# Mutating an antibody Fv against a sigma-70 region 4 protein

The target was an RNA polymerase sigma-70 region 4 domain-containing protein from Mycobacteriaceae.

Target sequence: MGRMRVAEAMAGLPEAHRAVLNRAYYLGWTTGKIAEDLGIAEVTVKSRLHDALHRLKLTLAATGCDTAPGT

Starting Fv, numbered sequentially along each chain: VH: EVQLVQSGAEVKKPGESLKISCKGSGYDSIFFILGWVRQMPGKGLEWMGYIFLYDSITRYSEKFKVQVTISADKSISTAYLQWSSLKASDTAMYYCARHFAGGNSDDKRDVWGQGTLVTVSS VL: DIVMTQTPLSLSVTPGQPASISCRSSQSLLDDDGNNLLHWYLQKPGQSPQLLIYEASNRASGVPDRFSGSGSGTDFTLKISRVEAEDVGVYYCMQDFGITYTFGQGTKVEIK

Co-folded model of the target and the binder:
Amino acid sequence: MGRMRVAEAMAGLPEAHRAVLNRAYYLGWTTGKIAEDLGIAEVTVKSRLHDALHRLKLTLAATGCDTAPGT
Amino acid sequence: EVQLVQSGAEVKKPGESLKISCKGSGYDSIFFILGWVRQMPGKGLEWMGYIFLYDSITRYSEKFKVQVTISADKSISTAYLQWSSLKASDTAMYYCARHFAGGNSDDKRDVWGQGTLVTVSS
Amino acid sequence: DIVMTQTPLSLSVTPGQPASISCRSSQSLLDDDGNNLLHWYLQKPGQSPQLLIYEASNRASGVPDRFSGSGSGTDFTLKISRVEAEDVGVYYCMQDFGITYTFGQGTKVEIK
Repeated sequence: MGRMRVAEAMAGLPEAHRAVLNRAYYLGWTTGKIAEDLGIAEVTVKSRLHDALHRLKLTLAATGCDTAPGT
Repeated sequence: EVQLVQSGAEVKKPGESLKISCKGSGYDSIFFILGWVRQMPGKGLEWMGYIFLYDSITRYSEKFKVQVTISADKSISTAYLQWSSLKASDTAMYYCARHFAGGNSDDKRDVWGQGTLVTVSS
Repeated sequence: DIVMTQTPLSLSVTPGQPASISCRSSQSLLDDDGNNLLHWYLQKPGQSPQLLIYEASNRASGVPDRFSGSGSGTDFTLKISRVEAEDVGVYYCMQDFGITYTFGQGTKVEIK
């Protein structure tokens, strides 16, 4: 139930968000390096990371973390 | 254990095309960059470029960006290095490597393939 | 591309004696998180390169304590406290700070 639904939720993210998130998390790159690699402003990288985390939270809530109230 | 296995040695003539491969095994993961490194006979290591298997985005060193193409098939965890028209100066050992990734990655190991010797001669 | 310069290019060492290799980069390798993105590799004769030190000073898994790395910014040093016969090979520094990576020229270490 609380299994890797995160992987499914990530697949639902826009590609631009996944490009940034996967580089930050799996490659451990700084937002500056990600910005240079993707050819975008660093502020855009930061914005996309924040948006990606927000969308993941909404998706996980919507798929019913079984209303896991934190109990 | 994660391993990189490269395709076998190649003997080619100038003008021929070639595609060599590097297959990852061990854990099924596409969240790595795979780099290619050239070592000409008796010379040092030269970094050529990398591919992020997840989205196939590539980066090349300035020296190699018009000389080779790096690609991947993430369904089989395999990266490729290819030439459309080989030159004698392409004679070298070619390594693939999964370079160390810092940060929050659970897999922080640096892994190298065994190398593919490419010989281009008339 | 970031230029990496190693000195010396060749080193002949009496077994049991220390060795020191210098690497200098054309720009700072210190990232925004305070990590120096400089790594040391050893290529033993007839083998693929292997990671010794990552992020300037951290030993990779299985690397003996006699290997240590230091430095920051543009100047880095690899030290072998007591060279053994198995340490023969070519040592490379490498940077992954930029989006294009580069190796130093290599330092060949031999036993006298």

All structures and binding changes described here were predicted by computer, and none was measured in the laboratory.

## The heavy-chain loops and the Arg18 to Trp29 surface

Round 1 combined heavy-chain D55N with light-chain F97Y, and the predicted result was, in short, far worse. Heavy-chain Asp55 had formed a salt bridge with target Arg23 while lying near the like-charged Glu15, whereas light-chain Phe97 only grazed target Lys33. The variant had no reliable pose. Neutral asparagine cannot form a salt bridge, a loss that may have outweighed any relief from repulsion, although the two mutations were not separated.

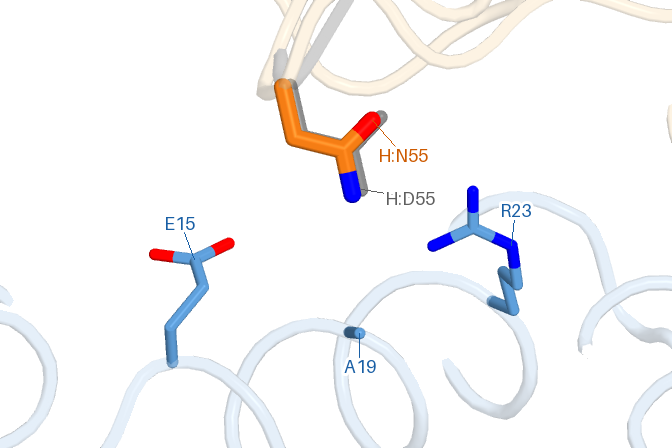
Heavy-chain D55N laid onto the parent pose, with the old side chain gray, the new one orange, and target Glu15, Ala19 and Arg23 blue. Each close-up shows one of several predicted models, with close polar atoms joined by dashes; some don't hold up in repeat predictions, and the text doesn't count them.

With heavy-chain Y54T and S105D applied in round 2, predicted binding was reduced. Heavy-chain Tyr54 had hydrogen-bonded to target Arg18 and rested against Asn22, while heavy-chain Ser105 had no consistent partner. The variant could not be placed with confidence, but threonine was probably too short to do the tyrosine's work.

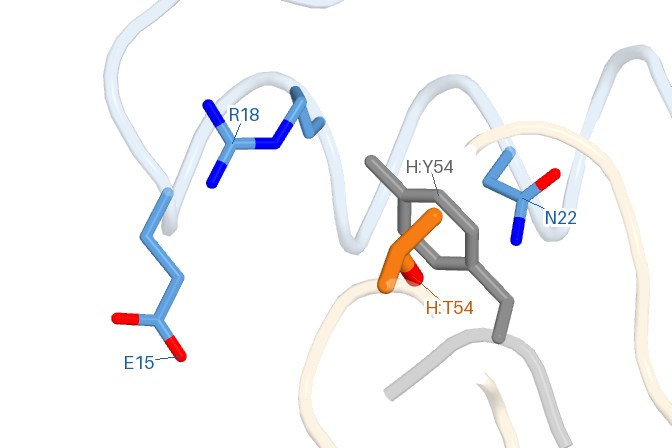
Heavy-chain Y54T beside target Glu15, Arg18 and Asn22.

In round 3, heavy-chain F31W and light-chain D33S yielded a binder modelled as looser than the parent sequence. Heavy-chain Phe31 had lain against target Asn22 and Tyr26, and light-chain Asp33 had brushed target Thr30. The larger indole may have fitted poorly, but there was no dependable pose in which to check.

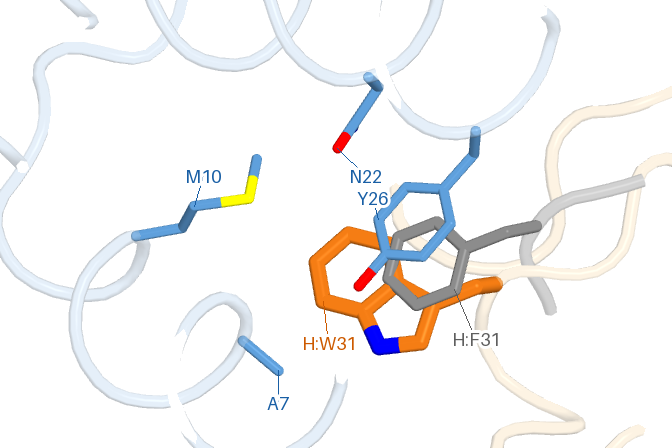
Heavy-chain F31W with target Ala7, Met10, Asn22 and Tyr26.

Round 4 introduced heavy-chain F32M and Y50L, and the computed verdict was strongly destabilizing for binding. Heavy-chain Phe32 had scarcely reached target Leu27, but heavy-chain Tyr50 had packed against target Trp29 and hydrogen-bonded to Asp37. The new contacts could not be resolved. Leucine has neither a ring nor a hydroxyl, which plausibly contributed to the loss.

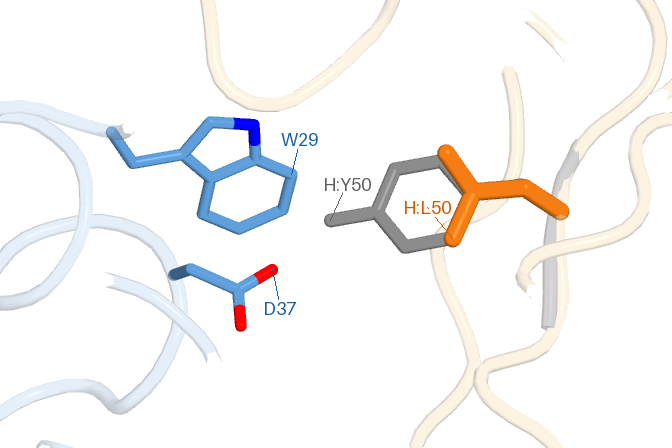
Heavy-chain Y50L laid onto the parent pose, with target Trp29 and Asp37.

The round 5 binder, with heavy-chain Y54G and light-chain F97L, was expected to bind less avidly than the parent sequence. Glycine removed the side chain that had reached target Arg18 and Asn22, while leucine replaced a marginal contact with target Lys33. No trustworthy pose emerged, but a second setback involving heavy-chain Tyr54 suggested that its contacts mattered.

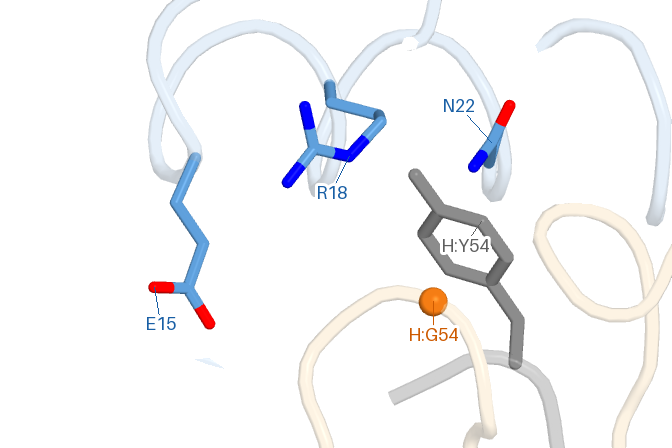
Heavy-chain Y54G with target Glu15, Arg18 and Asn22.

In a word, the prediction for heavy-chain F31M with light-chain Y101W in round 6 was worse. Flexible methionine replaced the flat ring that had met target Asn22 and Tyr26, and tryptophan enlarged a light-chain residue at the fringe of target Trp29 and Lys33. The pose was uncertain, so either poorer packing or added bulk could have been responsible.

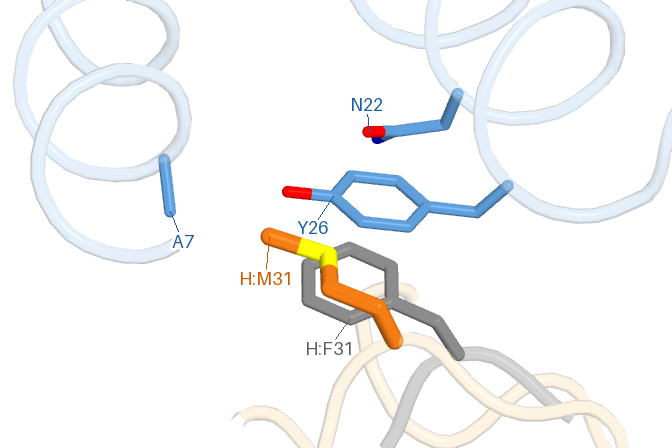
Heavy-chain F31M near target Ala7, Asn22 and Tyr26.

## The loops facing target Gly28 to Glu36

With light-chain D31I and D96E in round 7, computed binding was sharply reduced. Light-chain Asp31 had sat against target Thr30, and light-chain Asp96 had hydrogen-bonded through its backbone to target Lys33. The variant gave no credible pose. Isoleucine removed a polar group and glutamate might have shifted its loop, but the contacts did not identify a cause.

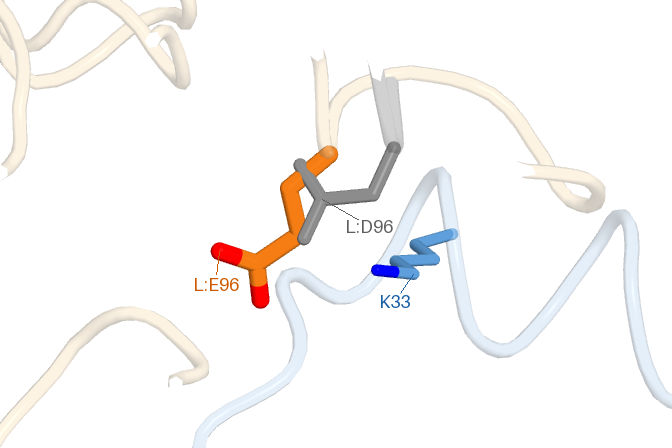
Light-chain D96E beside target Lys33.

Heavy-chain G103N and light-chain G98S, applied in round 8, yielded a binder predicted to be about equivalent to the parent sequence. Heavy-chain Asn103 skimmed target Gly28 as the glycine had, and light-chain Ser98 added a faint touch on target Glu36 to the one on Lys33. Both sites apparently had room for a small polar side chain but gained little from it. The starting design remained the parent sequence.

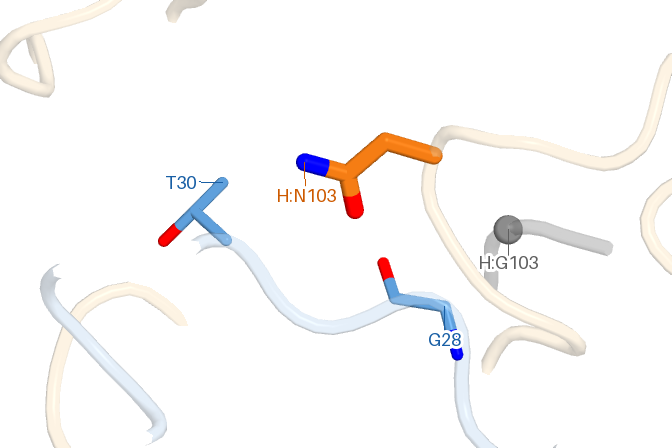
Heavy-chain G103N near target Gly28 and Thr30.

## CDR-H1 and CDR-H2 along the target helix

Round 9 paired heavy-chain F31Y with light-chain L37A, and the predicted verdict was strongly stabilizing for binding. Heavy-chain Tyr31 kept the packing against target Asn22 and Tyr26. Light-chain residue 37 made no steady target contact before or after, but light-chain Tyr101 now packed against target Lys33.

Tyrosine preserves the six-membered ring, unlike the earlier replacements with their different shapes, and its hydroxyl may suit this partly polar patch. The smaller alanine might also have let the light-chain loops settle differently. Neither mutation could be credited alone, and both were carried forward.

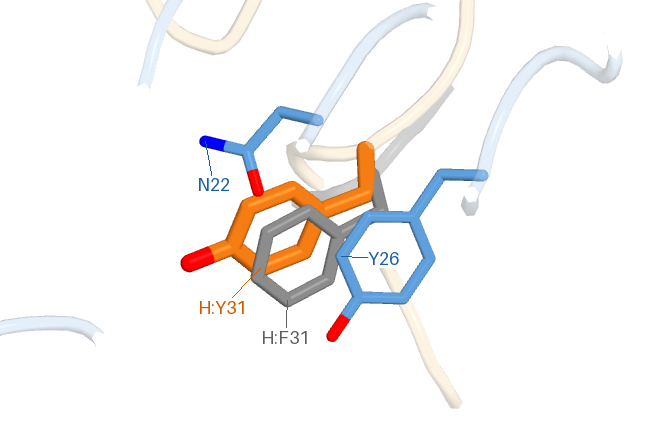
Heavy-chain F31Y with target Asn22 and Tyr26.

In round 10, the binder with heavy-chain I33L and D106G was expected to bind more avidly than the new parent sequence. Heavy-chain Leu33 lay against target Leu27 and Trp29 just as isoleucine had, and heavy-chain residue 106 had no lasting contact in either form. These contacts did not explain the gain. Different branching may have fitted the hydrophobic patch better, or glycine may have relaxed CDR-H3. Both mutations joined the parent sequence.

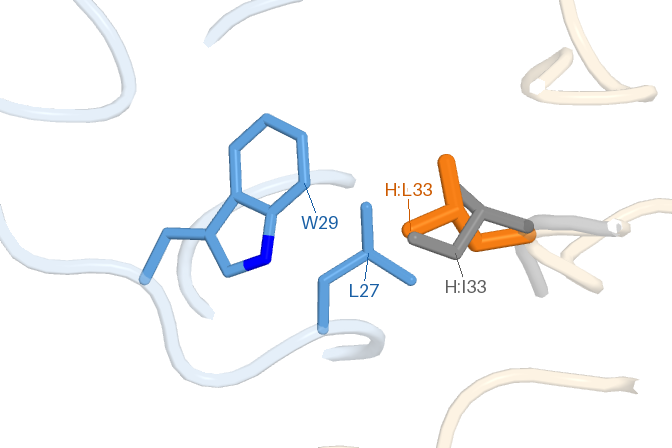
Heavy-chain I33L with target Leu27 and Trp29.

Round 11 tested heavy-chain Y54F and light-chain Y101F, and one word summed up the prediction: worse. Each mutation removed only a hydroxyl. Heavy-chain Phe54 packed against target Arg18 and Asn22 but could not hydrogen-bond to the arginine. Light-chain Tyr101 had by now both packed against and hydrogen-bonded to target Lys33, which Phe101 hardly touched. At least one of the two hydroxyls therefore seemed to matter.

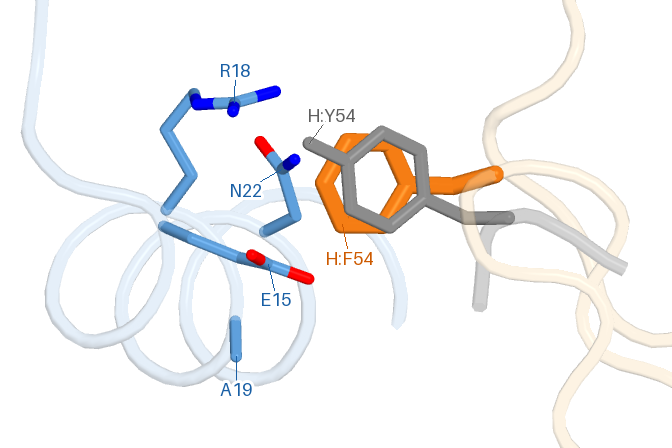
Heavy-chain Y54F with target Glu15, Arg18, Ala19 and Asn22.

With heavy-chain Y54T and D55Y applied in round 12, predicted binding fell steeply. The original pair had supplied the hydrogen bond to target Arg18, packing against Asn22 and the salt bridge with Arg23. No reliable pose was found. Moving the tyrosine one position along apparently could not replace an arrangement that gave each arginine a polar partner.

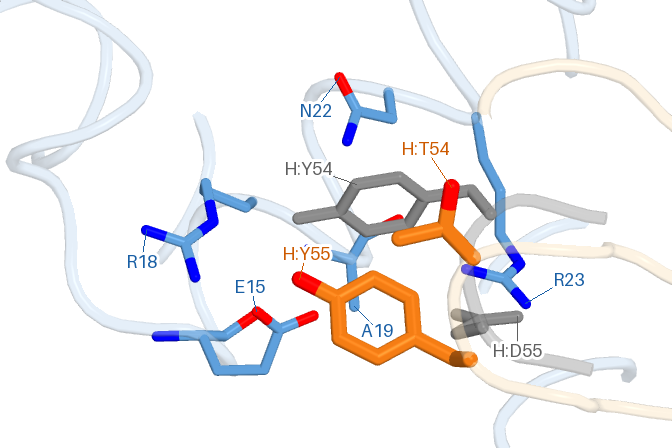
Heavy-chain D55Y and Y54T laid onto the parent pose, with target Glu15, Arg18, Ala19, Asn22 and Arg23.

## The helix end and loop from target Tyr25 to Thr30

In round 13, heavy-chain D28N and S105G yielded a binder computed to be roughly equal to the parent sequence. Heavy-chain residue 28 stayed at the edge of target Tyr26. Heavy-chain Ser105 had by then been grazing target Tyr25 and Tyr26, and glycine instead made a backbone-to-backbone hydrogen bond with Tyr25. The new bond brought no clear benefit, perhaps because a more flexible loop costs more to order. Neither mutation was kept.

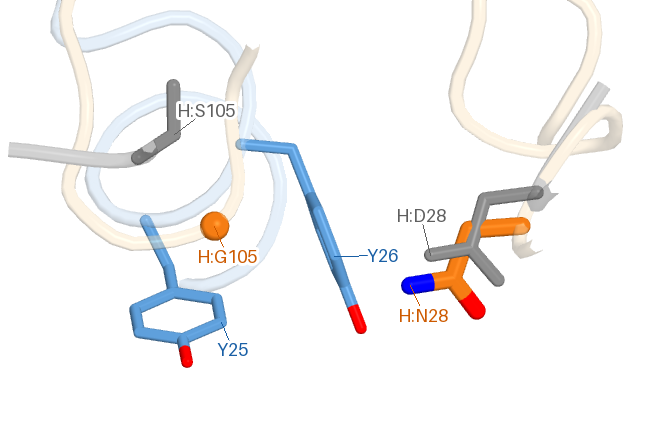
Heavy-chain S105G and D28N near target Tyr25 and Tyr26.

For heavy-chain L33I and A101K in round 14, the modelled verdict was severely destabilizing for binding. The restored isoleucine still met target Leu27 and Trp29. Heavy-chain Ala101 had nestled against target Leu27, but lysine only brushed Tyr26 and Leu27. Heavy-chain Gly102 also lost its backbone hydrogen bond with target Leu27, although heavy-chain Asn104 gained packing against target Tyr25. A long, charged side chain probably displaced the loop from a snug hydrophobic site, though the reversion may also have contributed.

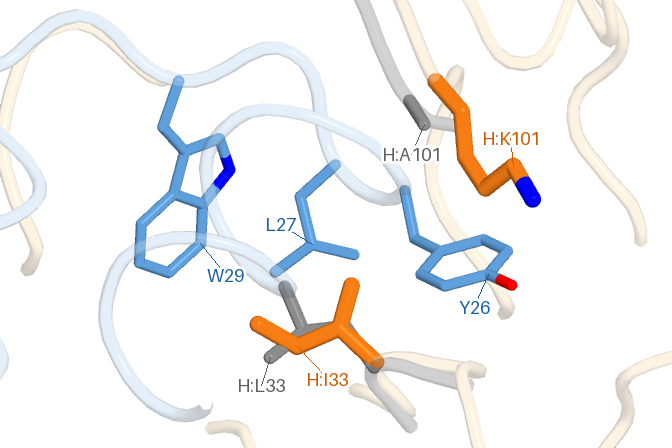
Heavy-chain L33I and A101K with target Tyr26, Leu27 and Trp29.

The round 15 binder, with heavy-chain F52H and light-chain D31Y, was expected to bind far less avidly than the parent sequence. Heavy-chain Phe52 had spanned target Asn22, Arg23 and Leu27, whereas histidine met Arg23 and Trp29. Light-chain Tyr31 retained the contact with target Thr30.

The changes spread across the interface. Heavy-chain Tyr31 exchanged target Asn22 for Ala7, and light-chain Tyr101 lost its packing against target Lys33. Heavy-chain Tyr54 and Asn104 gained packing against target Arg18 and Tyr25 respectively, and light-chain Asp32 no longer lay near the like-charged target Glu42, but these shifts did not compensate. The more polar histidine, the bulkier tyrosine or both may have moved the Fv off its seat.

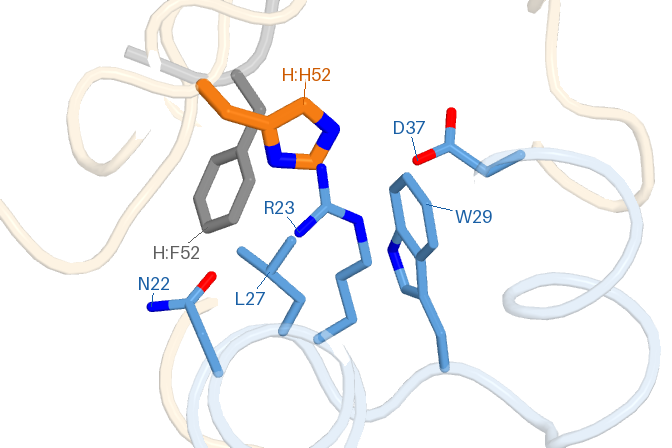
Heavy-chain F52H with target Asn22, Arg23, Leu27, Trp29 and Asp37.

The prediction for heavy-chain S105D and light-chain D31N in round 16 was, in a word, neutral. Heavy-chain Asp105 kept a slight contact with target Tyr25 but not Tyr26, and light-chain Asn31 rested against target Thr30 as aspartate had. The negative charge at light-chain position 31 thus seemed dispensable. Tolerance of S105D also pointed to Y54T as the likelier cause of the loss in round 2, though the backgrounds differed. The parent sequence was retained.

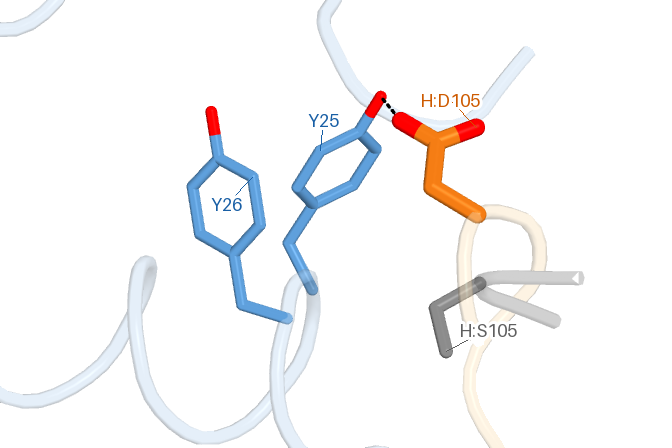
Heavy-chain S105D near target Tyr25 and Tyr26.

## The interface as a whole

The best design carried heavy-chain F31Y, I33L and D106G with light-chain L37A. It was predicted to bind far better than the starting Fv, with moderate confidence in the modelled interface.

Final sequence: VH: EVQLVQSGAEVKKPGESLKISCKGSGYDSIYFLLGWVRQMPGKGLEWMGYIFLYDSITRYSEKFKVQVTISADKSISTAYLQWSSLKASDTAMYYCARHFAGGNSGDKRDVWGQGTLVTVSS VL: DIVMTQTPLSLSVTPGQPASISCRSSQSLLDDDGNNALHWYLQKPGQSPQLLIYEASNRASGVPDRFSGSGSGTDFTLKISRVEAEDVGVYYCMQDFGITYTFGQGTKVEIK

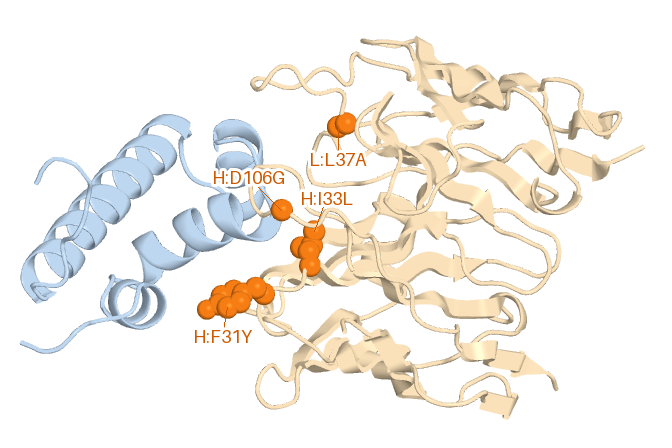
The final complex, with the target pale blue, the binder pale orange and the side chains that differ from the start shown as orange spheres.

The predictions favored a hydrophobic center with polar partners around it. Target Leu27 and Trp29 were covered by heavy-chain Leu33, Tyr50, Phe52 and the small Ala101, with Gly102 adding a backbone hydrogen bond. Heavy-chain Tyr31 laid a ring against target Asn22 and Tyr26. Among the charged target residues, Arg18 took a hydrogen bond with heavy-chain Tyr54, Arg23 paired with heavy-chain Asp55, and Asp37 engaged heavy-chain Tyr50 and Arg59, the latter never varied. Target Lys33 was held by light-chain Tyr101 and the backbones of light-chain Asp96 and Gly98, while target Thr30 accepted a small polar residue at light-chain position 31.

Because every round paired two mutations, preferences at single positions remained inferences. Within that limit, the predictions disfavored replacing the hydrogen-bonding tyrosines, removing the charge of heavy-chain Asp55, or putting a large or hydrophobic residue at light-chain position 31. In the heavy chain, they also argued against tryptophan or methionine at position 31, a polar ring at position 52 and a long, charged side chain at position 101.